The surface our binder covers lies near the amino terminus of a putative transcription regulator from Gammaproteobacteria. It is mostly one face of a helix, with aromatic side chains in the middle and charged ones toward either end.

Here is the target: MVSKEADIRNAIWQLAFQFKVSSKKAIRQYGLPLNGMHVRILHMIDATPACTANRIVLASGRDKAQITRLLKELESMSLIQRTPNPDDKRSQIVSLSEKGEALMARAREAEQDVVTRLLKGMKKDEIDTFVGLAGRMLDNLREE

And here is the starting design, a 63-residue minibinder with two helices: MTEEEKEDLKLIIAFNALARQLKILQKKIDEEKSEKIKKKYEKAFEKVEKKFINVAKAFLKMP

In silico complex, binder last:
């Protein structure tokens, strides 16, 4: 018999893989012209008051040239805007445009649709149990 | 179709095929009464599982 550890390992890999497949498909089906890195940068901008390009570079762990290119792409799509930083003339505040905010709302809906499909036919008690067990597994990994 | 999309499709096809092979081998292991034959299926399962994990890592961009 295949071990319970192998069962769990394979289930985790399949779930992660299929979640990414479904998420990429949903983004394309919503007509979002963005890759995952664009979406991640937009989330950082939305979540960071007075966000600057340097904040994004530091938070992402990616090199400055790559972030600069991605920001230029987002700006060319009119998804972000730059304004003067009243606290630091050497930098500009990067924020979502009105179009960027609308696109982020559509991206959130696409992701929610994936989660809704993932949970199809599951009862609330089953979902609560899975979340609780996943939390215990995550706590075990952190105790290292 | 972009180059990224073509590569994704190759990985998706490979992953799905490997996942099916694991399921078939798991059923054969569960049903087999001969320990000698069961051990052959278990060895095959391990080989397929290694490939399955490597494809998943490539698609998820993990080390």
């Amino acid at each position: 018999m295949v071990s319970k550890e192998a069962d769990i390992r394979n289930a985790i890999w399949q779930l992660a893989f299929q979640f990414k497949v479904s998420s990429k498909k949903a983004i394309r089906q919503y007509g979002l012209p963005l890759n995952g890195m664009h979406v991640r940068i937009l989330h950082m901008i939305d979540a960071t008051p007075a966000c600057t390009a340097n904040r994004i570079v530091l938070a992402s762990g990616r090199d400055k040239a790559q972030i600069t290119r991605l920001l230029k792409e987002l700006e060319s799509m009119s998804l972000i805007q730059r304004t003067p930083n009243p606290d630091d003339k050497r930098s500009q505040i990067v924020s979502l445009s009105e179009k960027g905010e609308a696109l982020m709302a559509r991206a959130r809906e696409a992701e929610q649709d994936v989660v809704t499909r993932l949970l199809k036919g599951m009862k609330k008690d089953e979902i609560d149990t899975f979340v609780g067990l996943a939390g215990r597994m995550l706590d075990n990994l952190r105790e290292e | 179709m972009t180059e990224e999309e073509k590569e994704d499709l190759k990985l998706i096809i490979a992953f799905n095929a490997l996942a099916r092979q694991l399921k078939i081998l798991q059923k054969k292991i569960d049903e087999e009464k001969s320990e000698k034959i069961k051990k052959k299926y278990e060895k095959a399962f391990e080989k397929v599982e290694k490939k399955f994990i490597n494809v998943a890592k490539a698609f998820l961009k993990m080390p």

Each step mutates the binder and compares the result with the best design so far, the current lead. The structures and binding effects we discuss all come from computation, with no laboratory measurement behind them.

## Step 1: Glu49 and Leu60

We begin on the binder's second helix, with isoleucine in place of Glu49 and valine in place of Leu60. The glutamate forms a salt bridge with the target's Arg9, and the leucine rests against its Trp13, Ala16 and Lys20.

Relative to the current lead, the predicted interaction is weaker. The model finds no reliable pose, but losing a charge pair and shortening a hydrophobic side chain could each contribute.

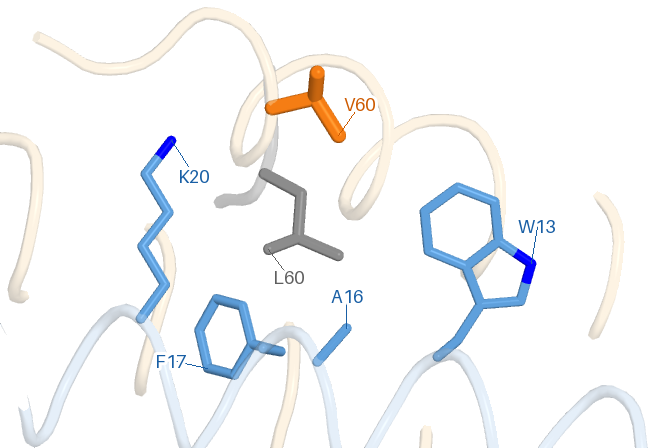
Valine in place of Leu60 near Trp13, Ala16, Phe17 and Lys20, with the old side chain gray, the new one orange and target residues blue. Only one of the repeated predictions is pictured each time, with dashes for its possible hydrogen bonds; the text counts only contacts that most of the models share.

## Step 2: Glu4 and Phe52

Next, aspartate goes in place of Glu4, which pairs with the target's Lys24, and tryptophan in place of Phe52, which lies against its Asn10, Trp13 and Gln14.

Predicted binding holds steady, and we keep the current lead. Tryptophan retains the same partners, suggesting room for a larger ring. The shorter aspartate loses its salt bridge, while the binder's Asp8 settles against Lys24.

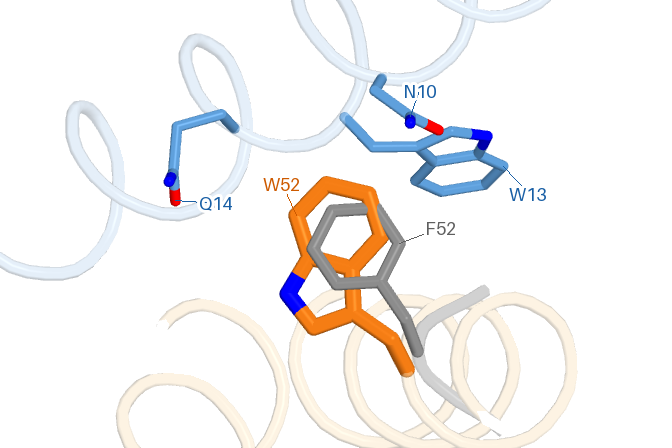
Tryptophan in place of Phe52, with the target's Asn10, Trp13 and Gln14.

## Step 3: Asn16 and Phe59

Now we have leucine in place of Asn16 and histidine in place of Phe59. The asparagine hydrogen-bonds to the target's Gln18, while the phenylalanine nestles among its Phe17, Lys20, Val21 and Lys24.

This is predicted to be a strongly affinity-reducing change, with no dependable pose. Histidine is probably a poor match for a site lined by nonpolar groups and lysine stems, though the missing hydrogen bond may also matter.

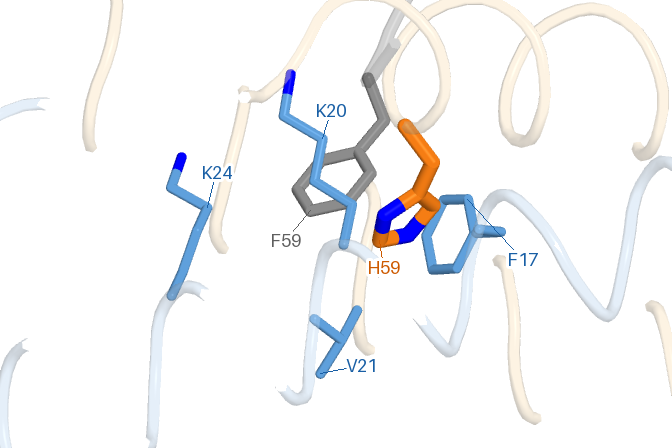
Histidine in place of Phe59, overlaid on the earlier pose, with the target's Phe17, Lys20, Val21 and Lys24.

## Step 4: Phe15 and Leu60

Here tryptophan goes in place of Phe15, which contacts the target's Gln14 and Phe17, and histidine in place of Leu60, beside its Trp13, Ala16 and Lys20.

With these mutations, predicted affinity slips, and the binder's placement is uncertain. The bigger ring may fit poorly, or histidine may be too polar to stand in for leucine.

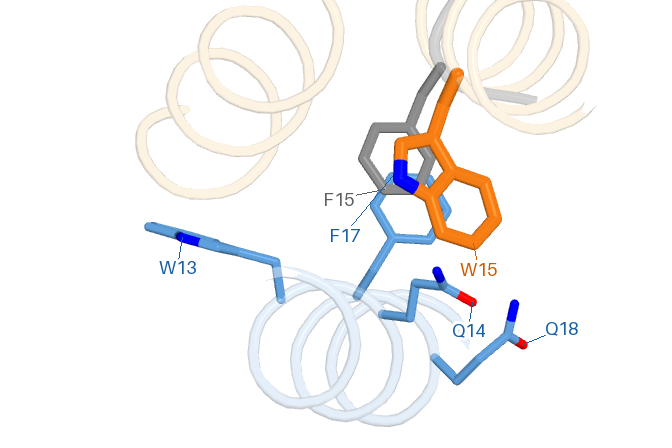
Tryptophan in place of Phe15, with the target's Trp13, Gln14, Phe17 and Gln18.

## Step 5: Glu49 and Phe52

We try aspartate in place of Glu49, the partner of the target's Arg9, and valine in place of Phe52, the ring beside its Trp13.

The substitutions reduce computed affinity and leave no trustworthy pose. Aspartate keeps the charge but has less reach, and valine offers much less surface than a ring. Either could be responsible.

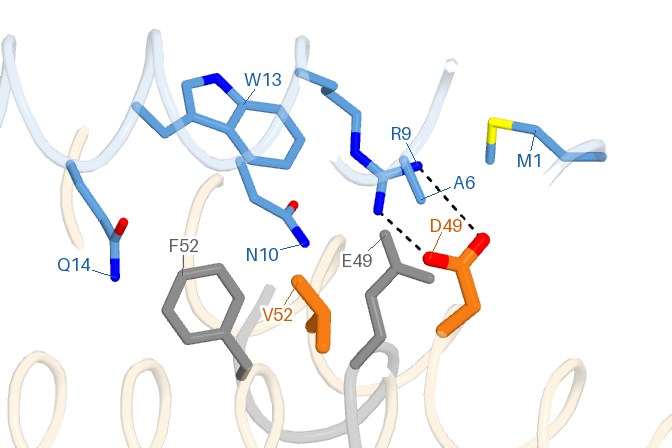
Valine in place of Phe52 and aspartate in place of Glu49, with the target's Met1, Ala6, Arg9, Asn10, Trp13 and Gln14.

## Step 6: Phe52 and Ala56

This step puts asparagine in place of Phe52 and arginine in place of Ala56. Both original residues sit against the target's Trp13.

The prediction classes this variant as affinity-reducing. Without a convincing pose, we can only infer that the tryptophan prefers nonpolar neighbors, or that arginine crowds a spot suited to alanine.

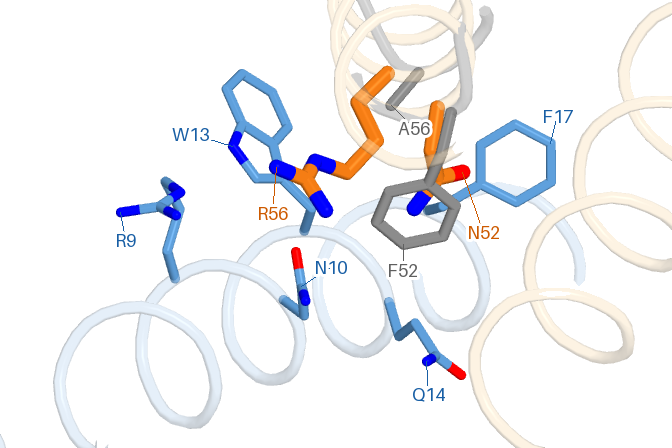
Asparagine in place of Phe52 and arginine in place of Ala56, overlaid on the earlier pose, with the target's Arg9, Asn10, Trp13, Gln14 and Phe17.

## Step 7: Phe15 and Phe45

Take arginine in place of Phe15 and glutamate in place of Phe45. The first ring meets the target's Gln14 and Phe17, the second its Val2.

Compared with the current lead, the modelled interaction weakens, and the pose is unresolved. Putting charges where rings covered nonpolar surface plausibly costs hydrophobic packing.

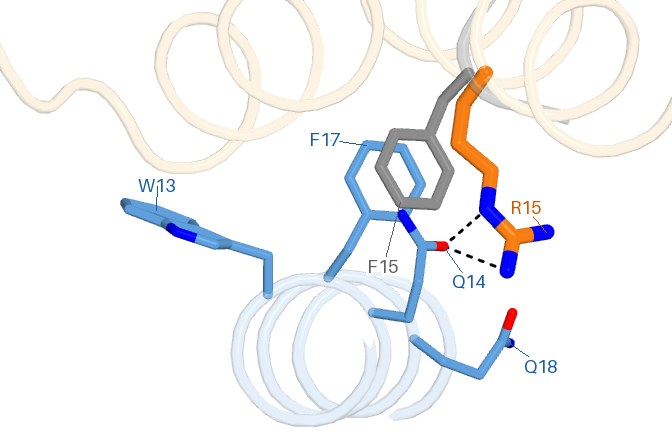
Arginine in place of Phe15, with the target's Trp13, Gln14, Phe17 and Gln18.

## Step 8: Asp8 and Leu22

On the first helix, glutamate goes in place of Asp8, which forms a salt bridge with the target's Lys24, and phenylalanine in place of Leu22, which just grazes its Asn10.

Computed binding stays about level, so neither mutation is kept. Glutamate reaches the target's Lys24 and Arg28, phenylalanine meets its Asn10 and Gln14, and the binder's tail gains backbone hydrogen bonds. But the binder's Glu4, Ile12 and Ile29 lose contact with the target's Lys24, Phe17 and Met1, respectively. The gains and losses may simply cancel.

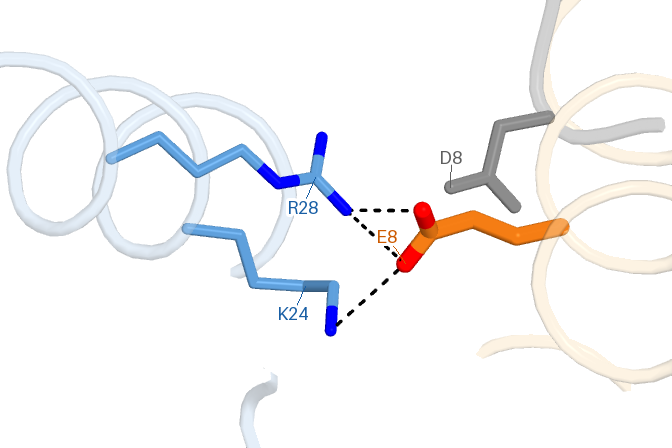
Glutamate in place of Asp8, with the target's Lys24 and Arg28.

## Step 9: Glu42 and Phe52

Now aspartate goes in place of Glu42, which only brushes the target's Met1, and alanine in place of Phe52, which covers its Asn10, Trp13 and Gln14.

The change is expected to lower affinity, and no clear pose emerges. Since Glu42 touches so little, the missing ring is the likelier cause, although we have not tested it alone.

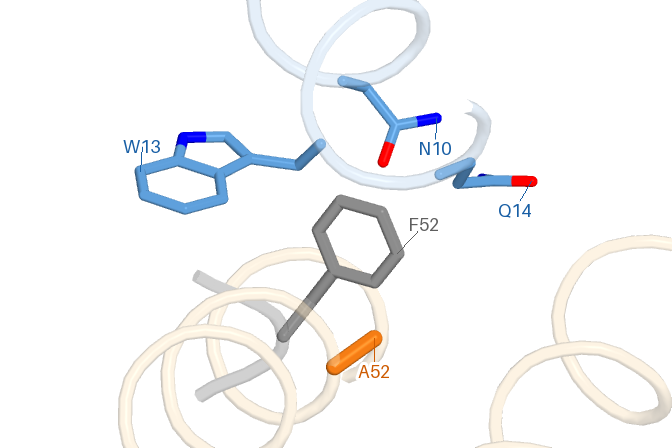
Alanine in place of Phe52, with the target's Asn10, Trp13 and Gln14.

## Step 10: Glu42 and Glu49

We put alanine in place of Glu42, at the fringe by the target's Met1, and lysine in place of Glu49, which pairs with its Arg9.

Here predicted affinity falls, again without a reliable pose. Lysine would present a positive charge to the arginine, probably turning attraction into repulsion.

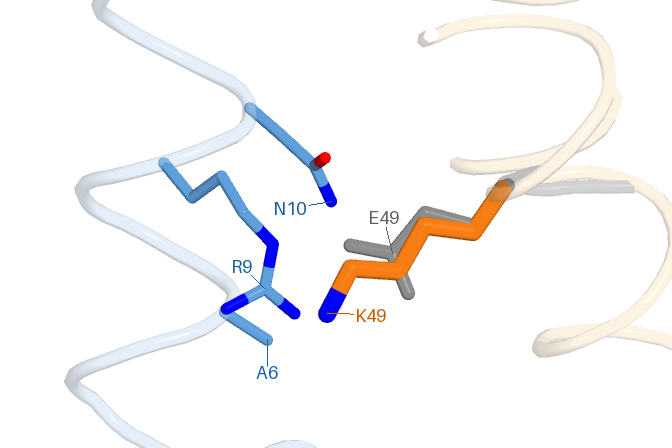
Lysine in place of Glu49, overlaid on the earlier pose, with the target's Ala6, Arg9 and Asn10.

## Step 11: Gln26 and Asp30

Next come lysine in place of Gln26 and alanine in place of Asp30. The glutamine leans on the target's Val2 and hydrogen-bonds to its Asp7, while the aspartate hardly reaches its Met1.

The substitutions enhance predicted affinity, and this design becomes the current lead. Lysine keeps the Val2 contact and forms a salt bridge with Asp7, and alanine stays peripheral. The charge pair is an appealing explanation, though removing a nearby negative charge may help too.

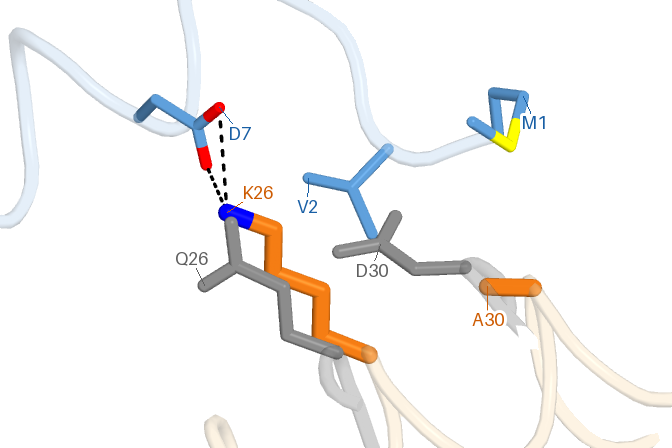
Lysine in place of Gln26 and alanine in place of Asp30, with the target's Met1, Val2 and Asp7.

## Step 12: Ile12 and Phe52

On that background, we try valine in place of Ile12, which touches the target's Phe17 and Val21, and tyrosine in place of Phe52, beside its Asn10, Trp13 and Gln14.

The model puts this variant in the affinity-reducing class. Tyrosine holds on to Trp13 and Gln14 and hydrogen-bonds to the backbone of Asn10. Valine no longer reaches Val21, and the binder's Glu4 loses its salt bridge. The new hydrogen bond apparently does not make up for the losses.

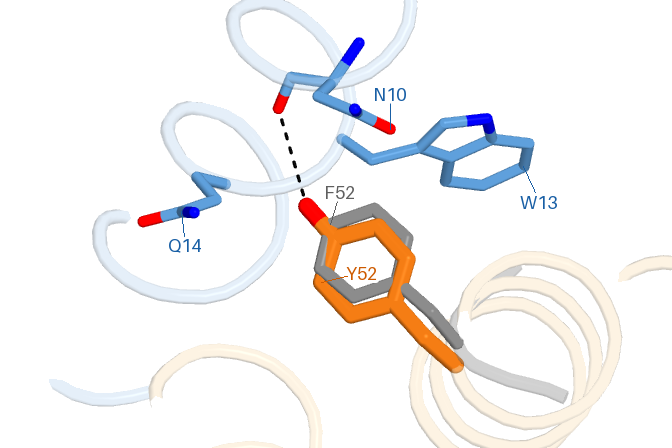
Tyrosine in place of Phe52, with the target's Asn10, Trp13 and Gln14.

## Step 13: Phe45 and Phe52

Here we have tyrosine in place of Phe45, against the target's Val2, and methionine in place of Phe52, against its Asn10, Trp13 and Gln14.

Relative to the current lead, the predicted interaction is far weaker, with no settled pose. Flexible methionine may be unable to mimic a flat ring, and the added hydroxyl may be unwelcome near the valine.

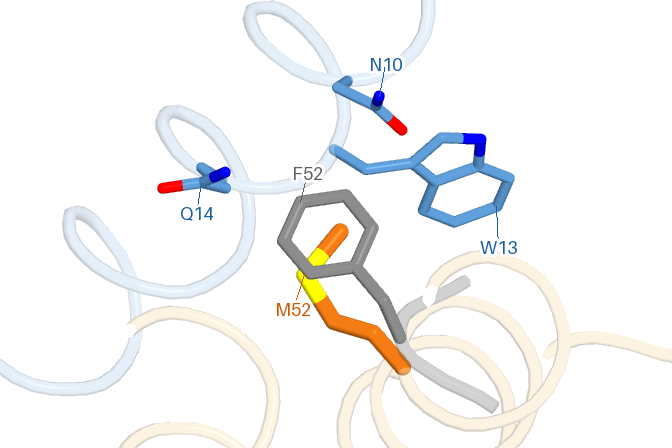
Methionine in place of Phe52, with the target's Asn10, Trp13 and Gln14.

## Step 14: Phe15 and Lys61

We return to arginine in place of Phe15, the neighbor of the target's Gln14 and Phe17, now with histidine in place of Lys61, which skims its Lys20.

Modelled binding deteriorates, and the pose is uncertain. Both variants with this arginine fare poorly, which casts suspicion on exchanging the ring for a charge.

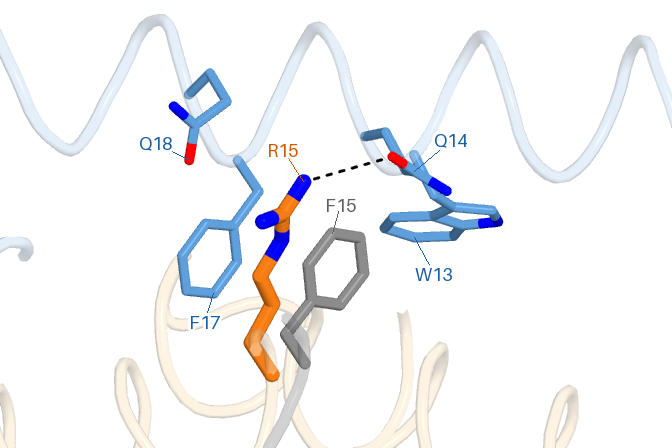
Arginine in place of Phe15, with the target's Trp13, Gln14, Phe17 and Gln18.

## Step 15: Phe15 and Glu49

This time leucine goes in place of Phe15, beside the target's Phe17, and isoleucine in place of Glu49, opposite its Arg9.

The change is predicted to reduce affinity sharply, and the model cannot place the binder with confidence. Hydrophobic character alone seems insufficient: leucine lacks the aromatic face, and isoleucine cannot pair with arginine.

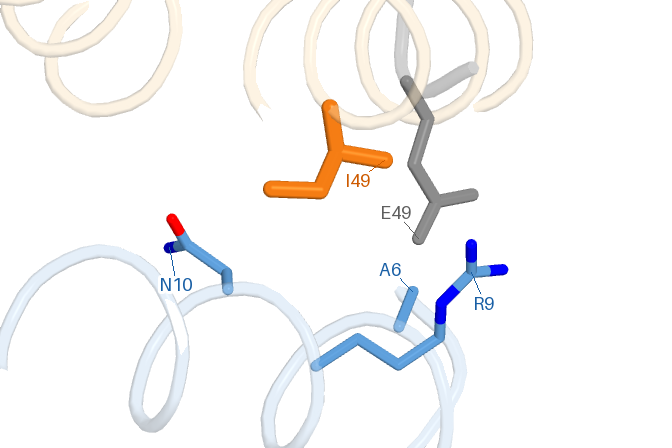
Isoleucine in place of Glu49, with the target's Ala6, Arg9 and Asn10.

## Step 16: Asn16 and Phe59

Consider lysine in place of Asn16, which in the current lead only grazes the target's Gln18, and asparagine in place of Phe59, amid its Phe17, Lys20, Val21 and Lys24.

With this pair, computed affinity drops. Lysine finds no lasting partner. Asparagine keeps the Phe17 contact and a backbone hydrogen bond to Lys20 but gives up the ring's other packing, and the binder's Leu60 leaves the target's Ala16. As with histidine, a smaller polar group seems to fill this site poorly.

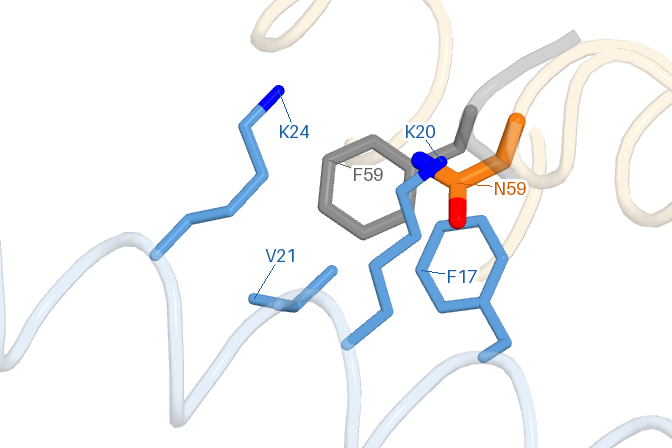
Asparagine in place of Phe59, with the target's Phe17, Lys20, Val21 and Lys24.

## Step 17: Ala19 and Gln21

Now valine goes in place of Ala19, which scarcely touches the target's Gln14, and methionine in place of Gln21, which has no stable contact with the target.

These substitutions raise predicted affinity, and both pass into the current lead. Valine sits against Gln14, perhaps filling a small gap, while methionine remains without a partner. Elsewhere, the binder's Glu49 hydrogen-bonds to the target's Asn10, and its Leu60 and Met62 make backbone hydrogen bonds to Lys20, although Met62 leaves Trp13.

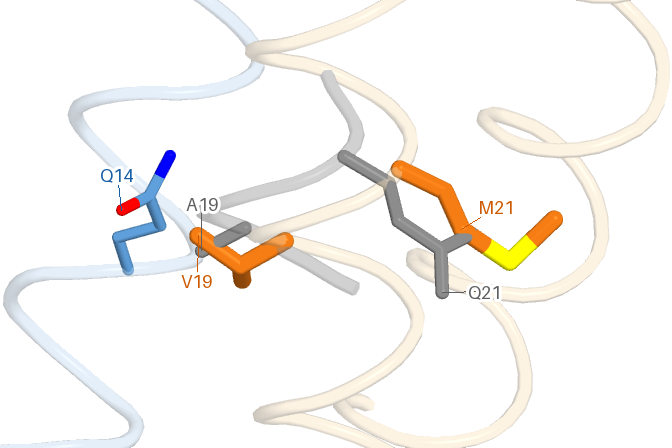
Valine in place of Ala19 and methionine in place of Gln21, with the target's Gln14.

## Step 18: Glu5 and Met62

We put tryptophan in place of Glu5, which in the current lead pairs with the target's Arg28, and arginine in place of Met62, a tail residue with a backbone hydrogen bond to its Lys20.

The prediction classes this as affinity-enhancing, and we carry both forward. Tryptophan lies against Arg28, possibly a cation–pi interaction. Arginine keeps the backbone bond but brings like charge near the target's Lys24, so its contacts suggest no obvious benefit.

The binder's Asp8 and Phe59 gain packing against Lys24, and its Pro63 against the target's Asn35. Meanwhile its Glu4 releases the target's Lys24 and Gly36, and Asp8 releases Arg28. Better packing may outweigh the lost polar links.

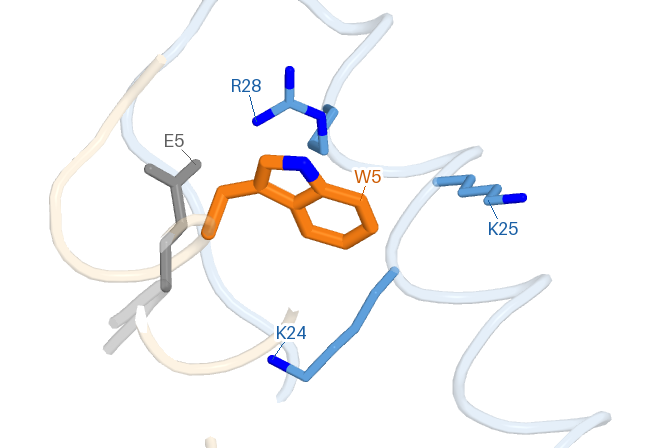
Tryptophan in place of Glu5, with the target's Lys24, Lys25 and Arg28.

## Step 19: Ile12 and Ile29

Here lysine goes in place of Ile12, against the target's Phe17 and Val21, and asparagine in place of Ile29, against its Met1.

Compared with the current lead, the modelled interaction is much weaker. Lysine still touches both partners, but asparagine only skims Met1 and Val2. The binder shifts, losing the packing just gained at the target's Lys24 and Asn35. These nonpolar patches probably suit neither a charge nor a short amide.

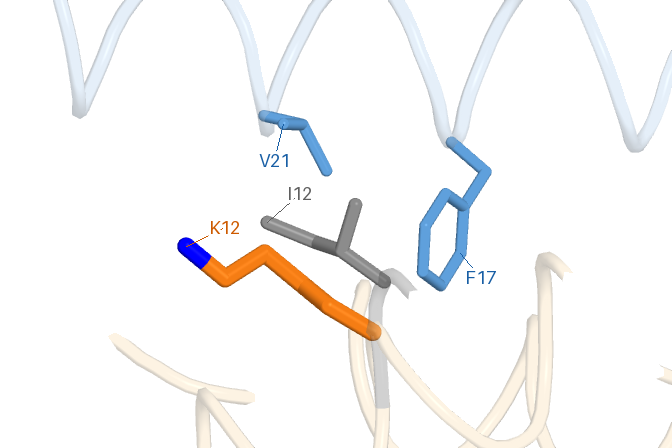
Lysine in place of Ile12, with the target's Phe17 and Val21.

## What the target asks of a binder

The best design is the one from step 18, with the mutations of steps 11, 17 and 18. It has a confidently modelled interface and is predicted to bind far better than the starting design.

Its sequence is: MTEEWKEDLKLIIAFNALVRMLKILKKKIAEEKSEKIKKKYEKAFEKVEKKFINVAKAFLKRP

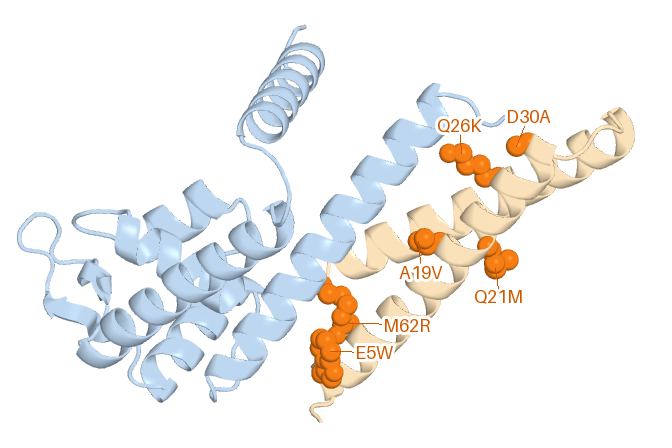
The final complex, with the target pale blue, the binder pale orange and side chains that differ from the start as orange spheres.

Our mutations all come in pairs, so the lessons for single positions are inferences. The predictions favor a hydrophobic core over the target's Trp13, Phe17 and Val21, built from the binder's Ile12, Phe15, Phe52, Ala56, Phe59 and Leu60. Position 52 appears to need a ring, with tryptophan tolerated, although the tyrosine variant does less well. The binder's Phe45 and Ile29 cover the target's Val2 and Met1.

Around that core, the predictions favor matched charges: the binder's Glu49 opposite Arg9, Lys26 opposite Asp7 and Asp8 opposite Lys24. They also favor the designs that add valine at 19 against the target's Gln14 and tryptophan at 5 against its Arg28. What they suggest avoiding is shrinking the core side chains, making them polar or charged, and shortening, neutralizing or reversing the charged side chain at 49.